# Minibinder design against a C_GCAxxG_C_C family protein

The target is a C_GCAxxG_C_C family protein, or possibly one domain of it.

Target sequence: MKNSKSQMMDKAFKLGKKYEQKNTGCAQTVIAAIFDALEIWNEDVFKAASGLADGLGLTGDGTCGALVGGSMVIGYLFGREHKDFNDMYAPMTSYRLVKELHDFYIKKYGTCRCHDVQVKTMGRSFNLWDPKDMKEAVKSGMMQNCSNVVGEIARKTVEIILDNEFKKLIDSKE

The site comprised target K22, P131, K132, M134, K135, V138, K139 and M143 in helices, with T24, L128, W129 and D130 in loops. The binder, an 80-residue minibinder, faced it with two helices.

Starting binder: GRREIRKTLRMFLYQYMHLYRQELKDARRRGSSRELIRRKKQRIRDLRKDQRETMEEFKEEGDAEADAEDEKFFNYDVNQ

In silico complex, binder last:
Amino acid sequence: MKNSKSQMMDKAFKLGKKYEQKNTGCAQTVIAAIFDALEIWNEDVFKAASGLADGLGLTGDGTCGALVGGSMVIGYLFGREHKDFNDMYAPMTSYRLVKELHDFYIKKYGTCRCHDVQVKTMGRSFNLWDPKDMKEAVKSGMMQNCSNVVGEIARKTVEIILDNEFKKLIDSKE
Amino acid sequence: GRREIRKTLRMFLYQYMHLYRQELKDARRRGSSRELIRRKKQRIRDLRKDQRETMEEFKEEGDAEADAEDEKFFNYDVNQ
């Protein structure tokens, strides 16, 4: 089991880097990496993440898509179901686990706002709706930086998920 | 490497061209002013010029596959 956890985490890291380099859309790529590493899939979660790339709609003003995508997978697995919507305590597990992912992200990157991460890693922020800025961002290493972020967050999200009852459900079937 | 940057930039530049063409099409459908339509047309021409300059910047002698991909992109643009 310890090696199986480590193998899934490493797979999530490698797939996260690959998908961000090849497919882009950091919220969707982190979700796909986590899903493939855990051998689960939910099309609605993957599709719903489409517009969350680069701080919401490529604006850079919102939260990094990797962090949002990891948070969406946590919510999918541990979140409040609609039948419990009137239970204000039901989502507390998802809040706690997302806070854990967030705190890891902040410790590593100092901020979760996409523009601020860009400034810290590449020296400036870029308007990805402007083709000249996109060209400069790619030349400045944006794909390498983003793929590393997606890989790291996919790995950490898998770790959090496996440490918090997912593994027990699998083991109880043996 | 330069080949990977060229491929990545082609991918993103194709996305901008698709977006700009859709926005021009929508502006025509809405009956937008001649001035707005002219600006959207000019934006497409400027993007095409930038795309050609960008692909030339990263061109490598003897990379026929990459050259062919650039020509597909430019021929798509011309035929629309």

Every structure and binding outcome here was computed, not measured. Each mutant was made from, and compared with, the incumbent, the best design up to that point. Substitution positions always refer to the binder.

## The first helix and the target's V138 and W129

The first mutant changed L to M at position 9, where leucine lay against target K135 and V138. Predicted binding was about the same, and the starting design remained the incumbent. Methionine kept these contacts, suggesting that either greasy side chain could serve.

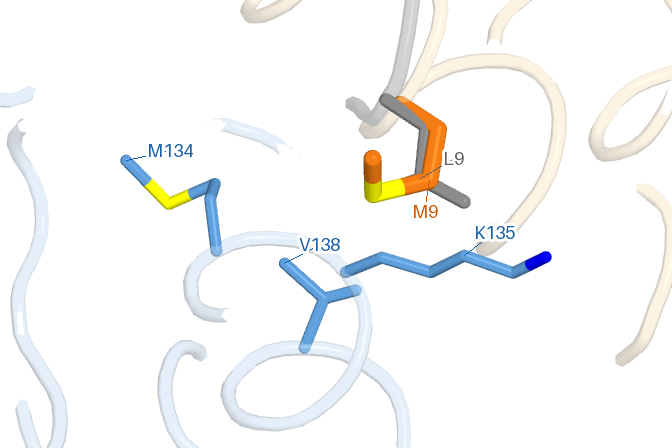
L to M at position 9 by target M134, K135 and V138, with the old side chain gray, the new one orange and target residues blue. Here and below, any dashes link polar atoms that lie close in one sampled model; a bond that most other predictions lack is treated as absent in the text.

Next came T to V at position 8, R to L at 48 and E to D at 61. Only T8 had steady contacts, with target V138 and M143. No real change in binding was predicted. Valine, shaped much like threonine, met the same residues, and the other positions stayed off the target.

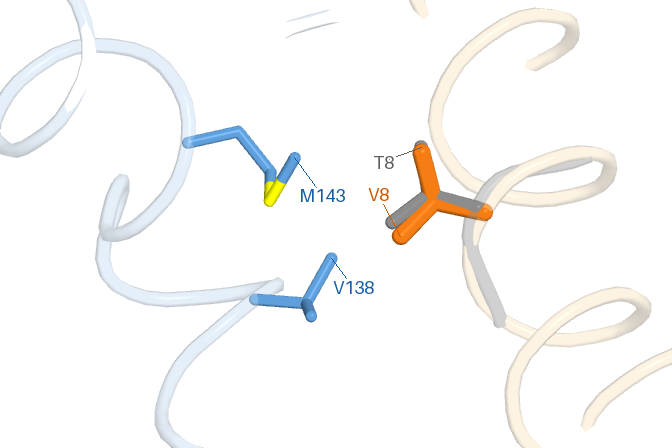
T to V at position 8, beside target V138 and M143.

L to A at position 19 shortened a side chain resting on target W129. This mutant was predicted to bind worse and could not be placed reliably on the target. Alanine may have offered too little nonpolar surface, either to the tryptophan or to neighbouring binder residues.

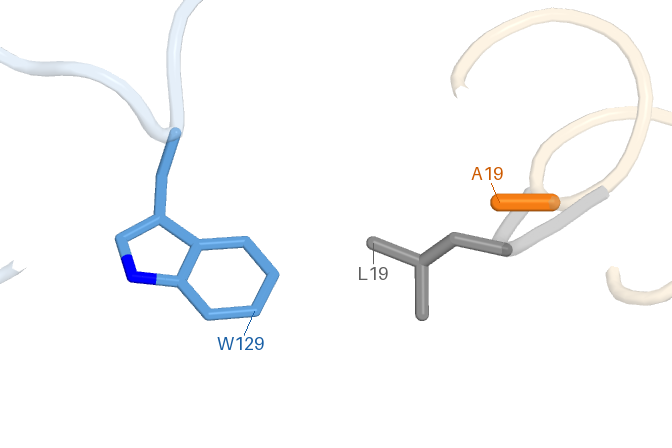
L to A at position 19, beside target W129.

One mutant combined L to I at position 9, Y to K at 16, L to V at 19 and E to D at 57. Besides the leucine contacts above, Y16 had hydrogen-bonded to the target's L128 backbone and nestled against W129, P131 and M134, while E57 formed salt bridges with target K135 and K139. Predicted binding was worse, and the pose uncertain. Losing the ring or shortening the acid could each have contributed.

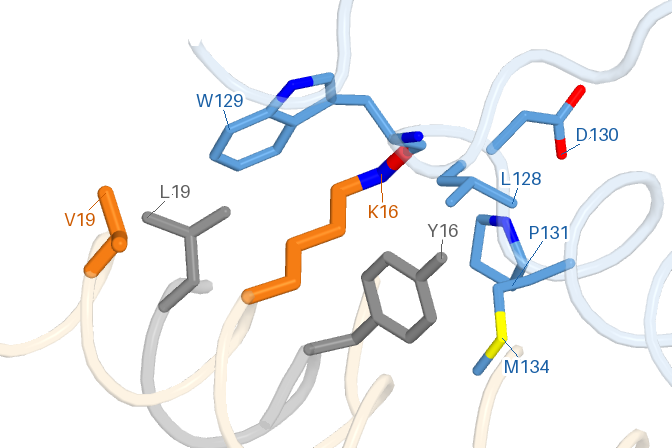
Y to K at position 16 and L to V at 19, near target L128, W129, P131 and M134.

M to F at position 17 replaced a residue with no stable target contact. The mutant was predicted to bind about as well as the incumbent. Phenylalanine also stayed clear of the target, and a new salt bridge between binder D50 and target K132 brought no evident gain.

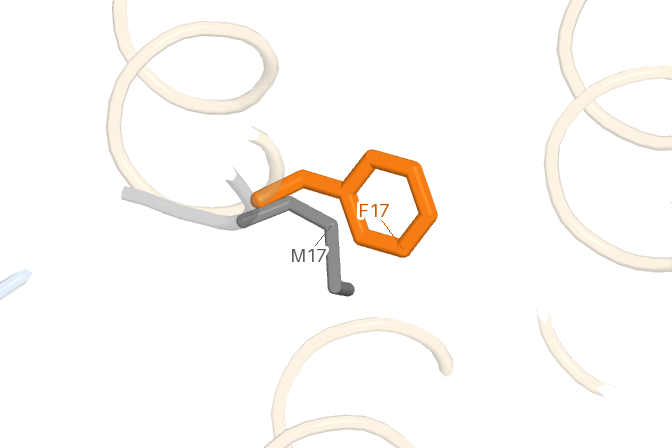
M to F at position 17, with no target residue close enough to draw.

## The first helix around the target's M134

Another mutant carried L to Y at position 9, F to I at 12, Y to N at 16 and L to I at 19. All had touched the target, F12 sitting among its T24, M134, V138 and M143. The prediction was for worse binding, with no dependable pose. Removing both original rings plausibly left this largely nonpolar surface poorly covered, though no substitution could be singled out.

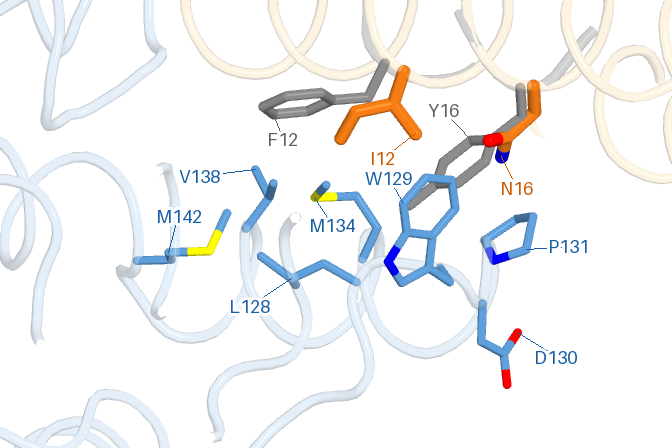
F to I at position 12 and Y to N at 16, laid onto the earlier design's pose near target L128, W129, P131, M134 and V138.

M to V at position 11 was paired with Y to L at 16, L to E at 19 and Y to D at 20. Flanking the contacts of Y16 and L19, M11 had grazed target K22 and T24, and Y20 had brushed target W129 and P131. This combination was also predicted to bind worse, and its placement was unclear. Leucine cannot make the tyrosine's hydrogen bond, and acids probably suited the nearby tryptophan and proline poorly.

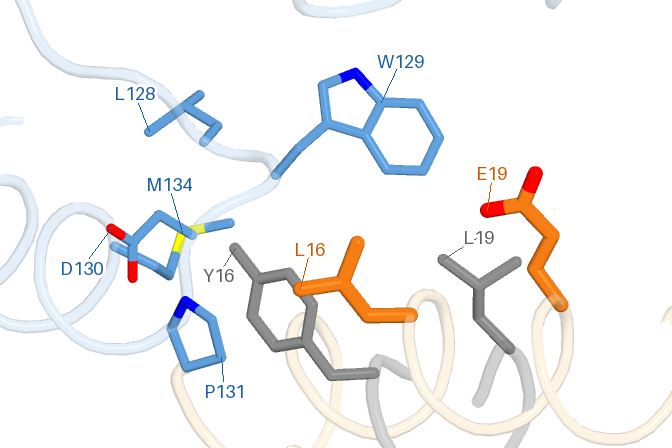
Y to L at position 16 and L to E at 19, near target L128, W129, P131 and M134.

Y to R at position 16 altered only the residue that bonded to target L128 and lay against W129, P131 and M134. Worse binding was predicted, again without a trustworthy pose. Arginine can donate hydrogen bonds, so the likelier problem was a flexible, charged chain replacing a flat ring in nonpolar surroundings.

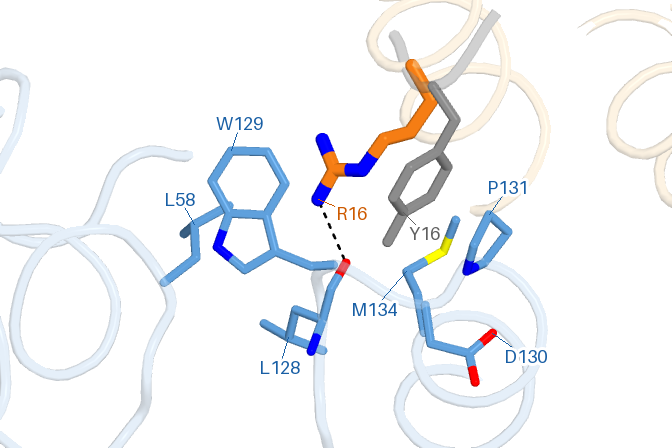
Y to R at position 16, near target L128, W129, P131 and M134.

The next substitutions were F to M at position 12, Y to F at 20 and L to F at 47. F12 had covered the target's M134 and V138 patch, Y20 had skimmed its W129 and P131, and L47 had leaned on P131. The mutant was predicted to bind worse and had no well-defined pose. All the replacements were hydrophobic, suggesting that greasiness alone was not enough.

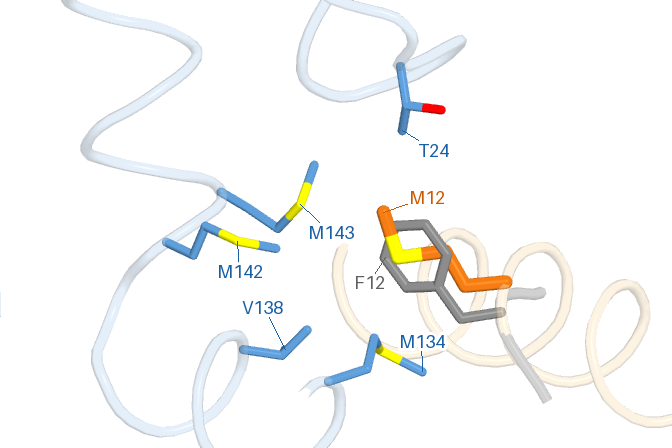
F to M at position 12, near target T24, M134, V138, M142 and M143.

L to I at position 13 changed a residue lacking steady target contact. Predicted binding hardly moved. Isoleucine, similar in size and character, made no lasting contact either.

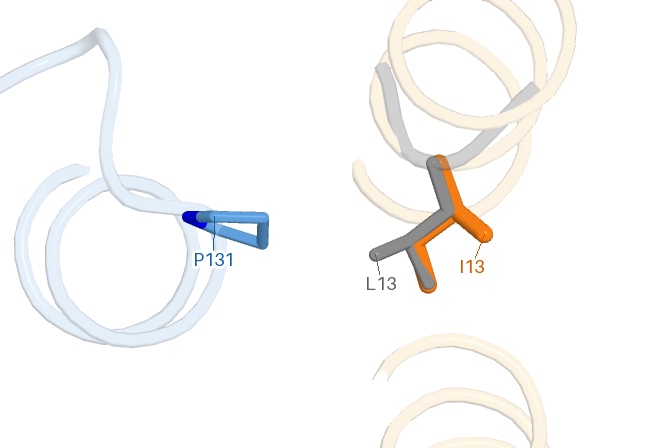
L to I at position 13, near target P131.

A further mutant had M to V at position 11, F to Y at 12, L to I at 13 and Y to D at 16. M11 and L13 had been peripheral, whereas F12 and Y16 both touched target M134. It was predicted to bind worse, with no reliable placement. The added hydroxyl at 12 or the short acid at 16 may have fitted the nonpolar surface badly.

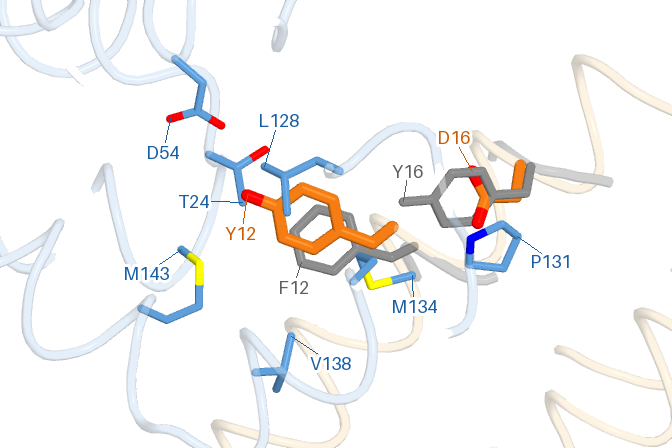
F to Y at position 12 and Y to D at 16, near target T24, L128, P131, M134, V138 and M143.

## Both helices around the target's P131

D to L at position 50, in the second helix, replaced an aspartate that only grazed target K135. The mutant was predicted to bind far better and became the incumbent. Leucine settled against target P131 and K132, and binder L13 and Y20 now also rested on P131. Despite the nearby lysines, this spot apparently preferred a hydrocarbon that could cover the proline ring and the nonpolar stem of K132.

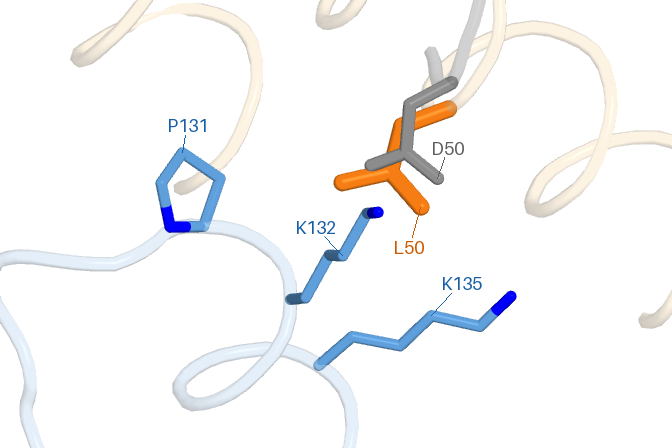
D to L at position 50, beside target P131, K132 and K135.

On that background came L to M at position 9, Y to H at 20, L to I at 50 and F to Y at 58. L9 had touched target K135 and V138, Y20 target P131, L50 target P131 and K132, and F58 target K139. Predicted binding was far worse. M9 added target M134, F12 gained target M142, and I50 kept leucine's partners. However, H20 lost P131 and Y58 only brushed target K135 and K139, making those changes plausible but unproven causes.

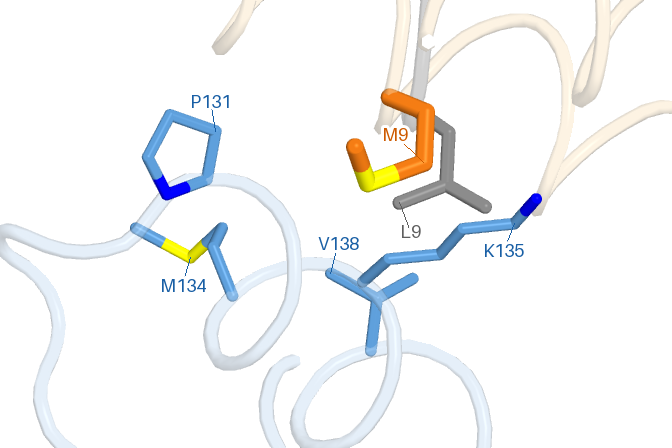
L to M at position 9, near target P131, M134, K135 and V138.

Y to K at position 20, on its own, removed a ring lying against target P131. This too was predicted to bind far worse. Lysine made no steady contact, and new contacts from binder L9 and L13 to target M134 did not compensate. Together with the histidine mutant, this suggested that the proline needed broad, largely nonpolar cover from this position.

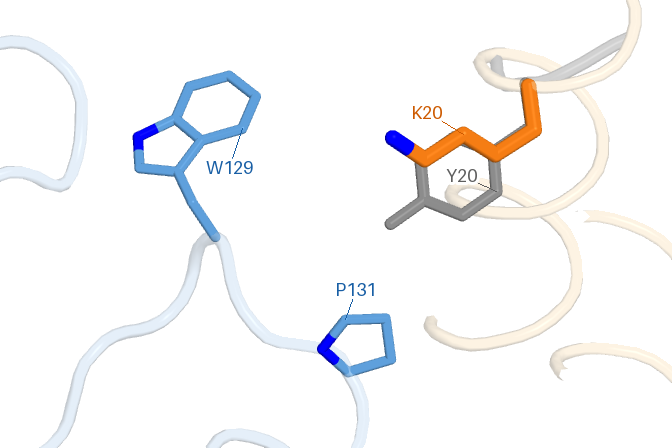
Y to K at position 20, near target W129 and P131.

## The edges of the interface

L to Y at position 13 came with Q to H at 51 and E to F at 60. Only L13 had been in steady contact, with target P131. Better binding was predicted, and the mutant became the incumbent. Y13 merely skimmed target P131 and K135, while H51 and F60 stayed off the target. Binder I5 gained target V138 and L9 gained M134, but binder T54 lost its hydrogen bond to target K135. The first helix may have seated more closely, though no single substitution could be credited.

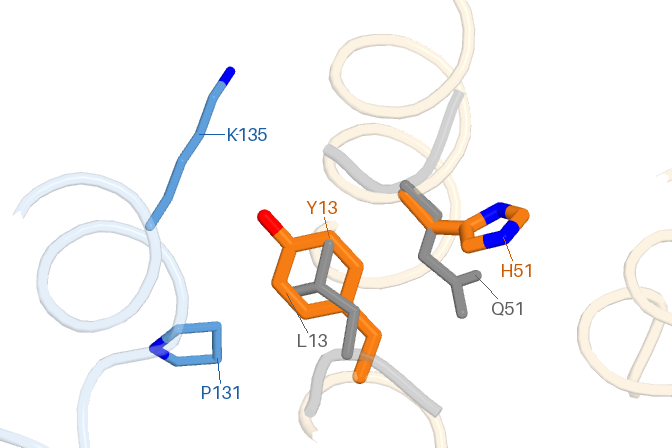
L to Y at position 13 and Q to H at 51, with target P131 and K135.

Another mutant combined M to F at position 17, H to K at 18, K to E at 25 and R to K at 28, all first-helix residues without steady target contacts. It was predicted to bind better and replaced the incumbent. None of the new side chains engaged the target, and binder L19 lost its contact with target W129. The contacts did not explain the gain.

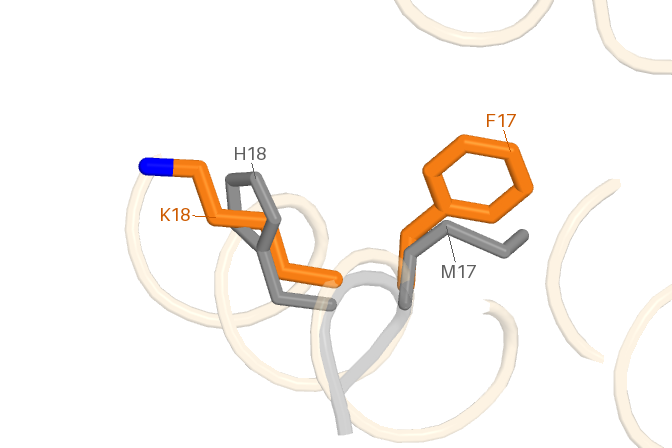
M to F at position 17 and H to K at 18, with no target residue close enough to draw.

## The whole interface

That mutant was the best overall and was predicted to bind far better than the start, with a confidently modelled interface. It carried Y13, F17, K18, E25, K28, L50, H51 and F60.

Final binder: GRREIRKTLRMFYYQYFKLYRQELEDAKRRGSSRELIRRKKQRIRDLRKLHRETMEEFKFEGDAEADAEDEKFFNYDVNQ

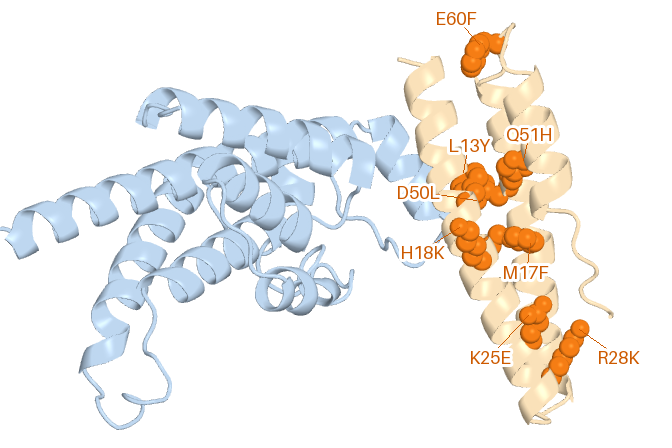
The final complex, with the target pale blue, the binder pale orange and side chains that differ from the start as orange spheres.

The predictions favored nonpolar cover around target P131, supplied by binder Y16, Y20, L47 and L50. The clearest evidence was for leucine over aspartate at 50, tyrosine over lysine at 20, and tyrosine over arginine at 16, where it also bonded to the target's L128 backbone. Binder F12, with I5, T8 and L9, covered the target's M134, V138 and M143 patch. Valine at 8 and methionine at 9 were tolerated, while F12 was replaced only in combinations, all predicted to bind worse.

Binder T54 lay against target K135 and F58 against K139, with E57 providing an acid for both lysines. The predictions argued against charged residues at 16 and 20 and against aspartate at 50. They also disfavored alanine at 19, even though the final design no longer held that leucine against target W129.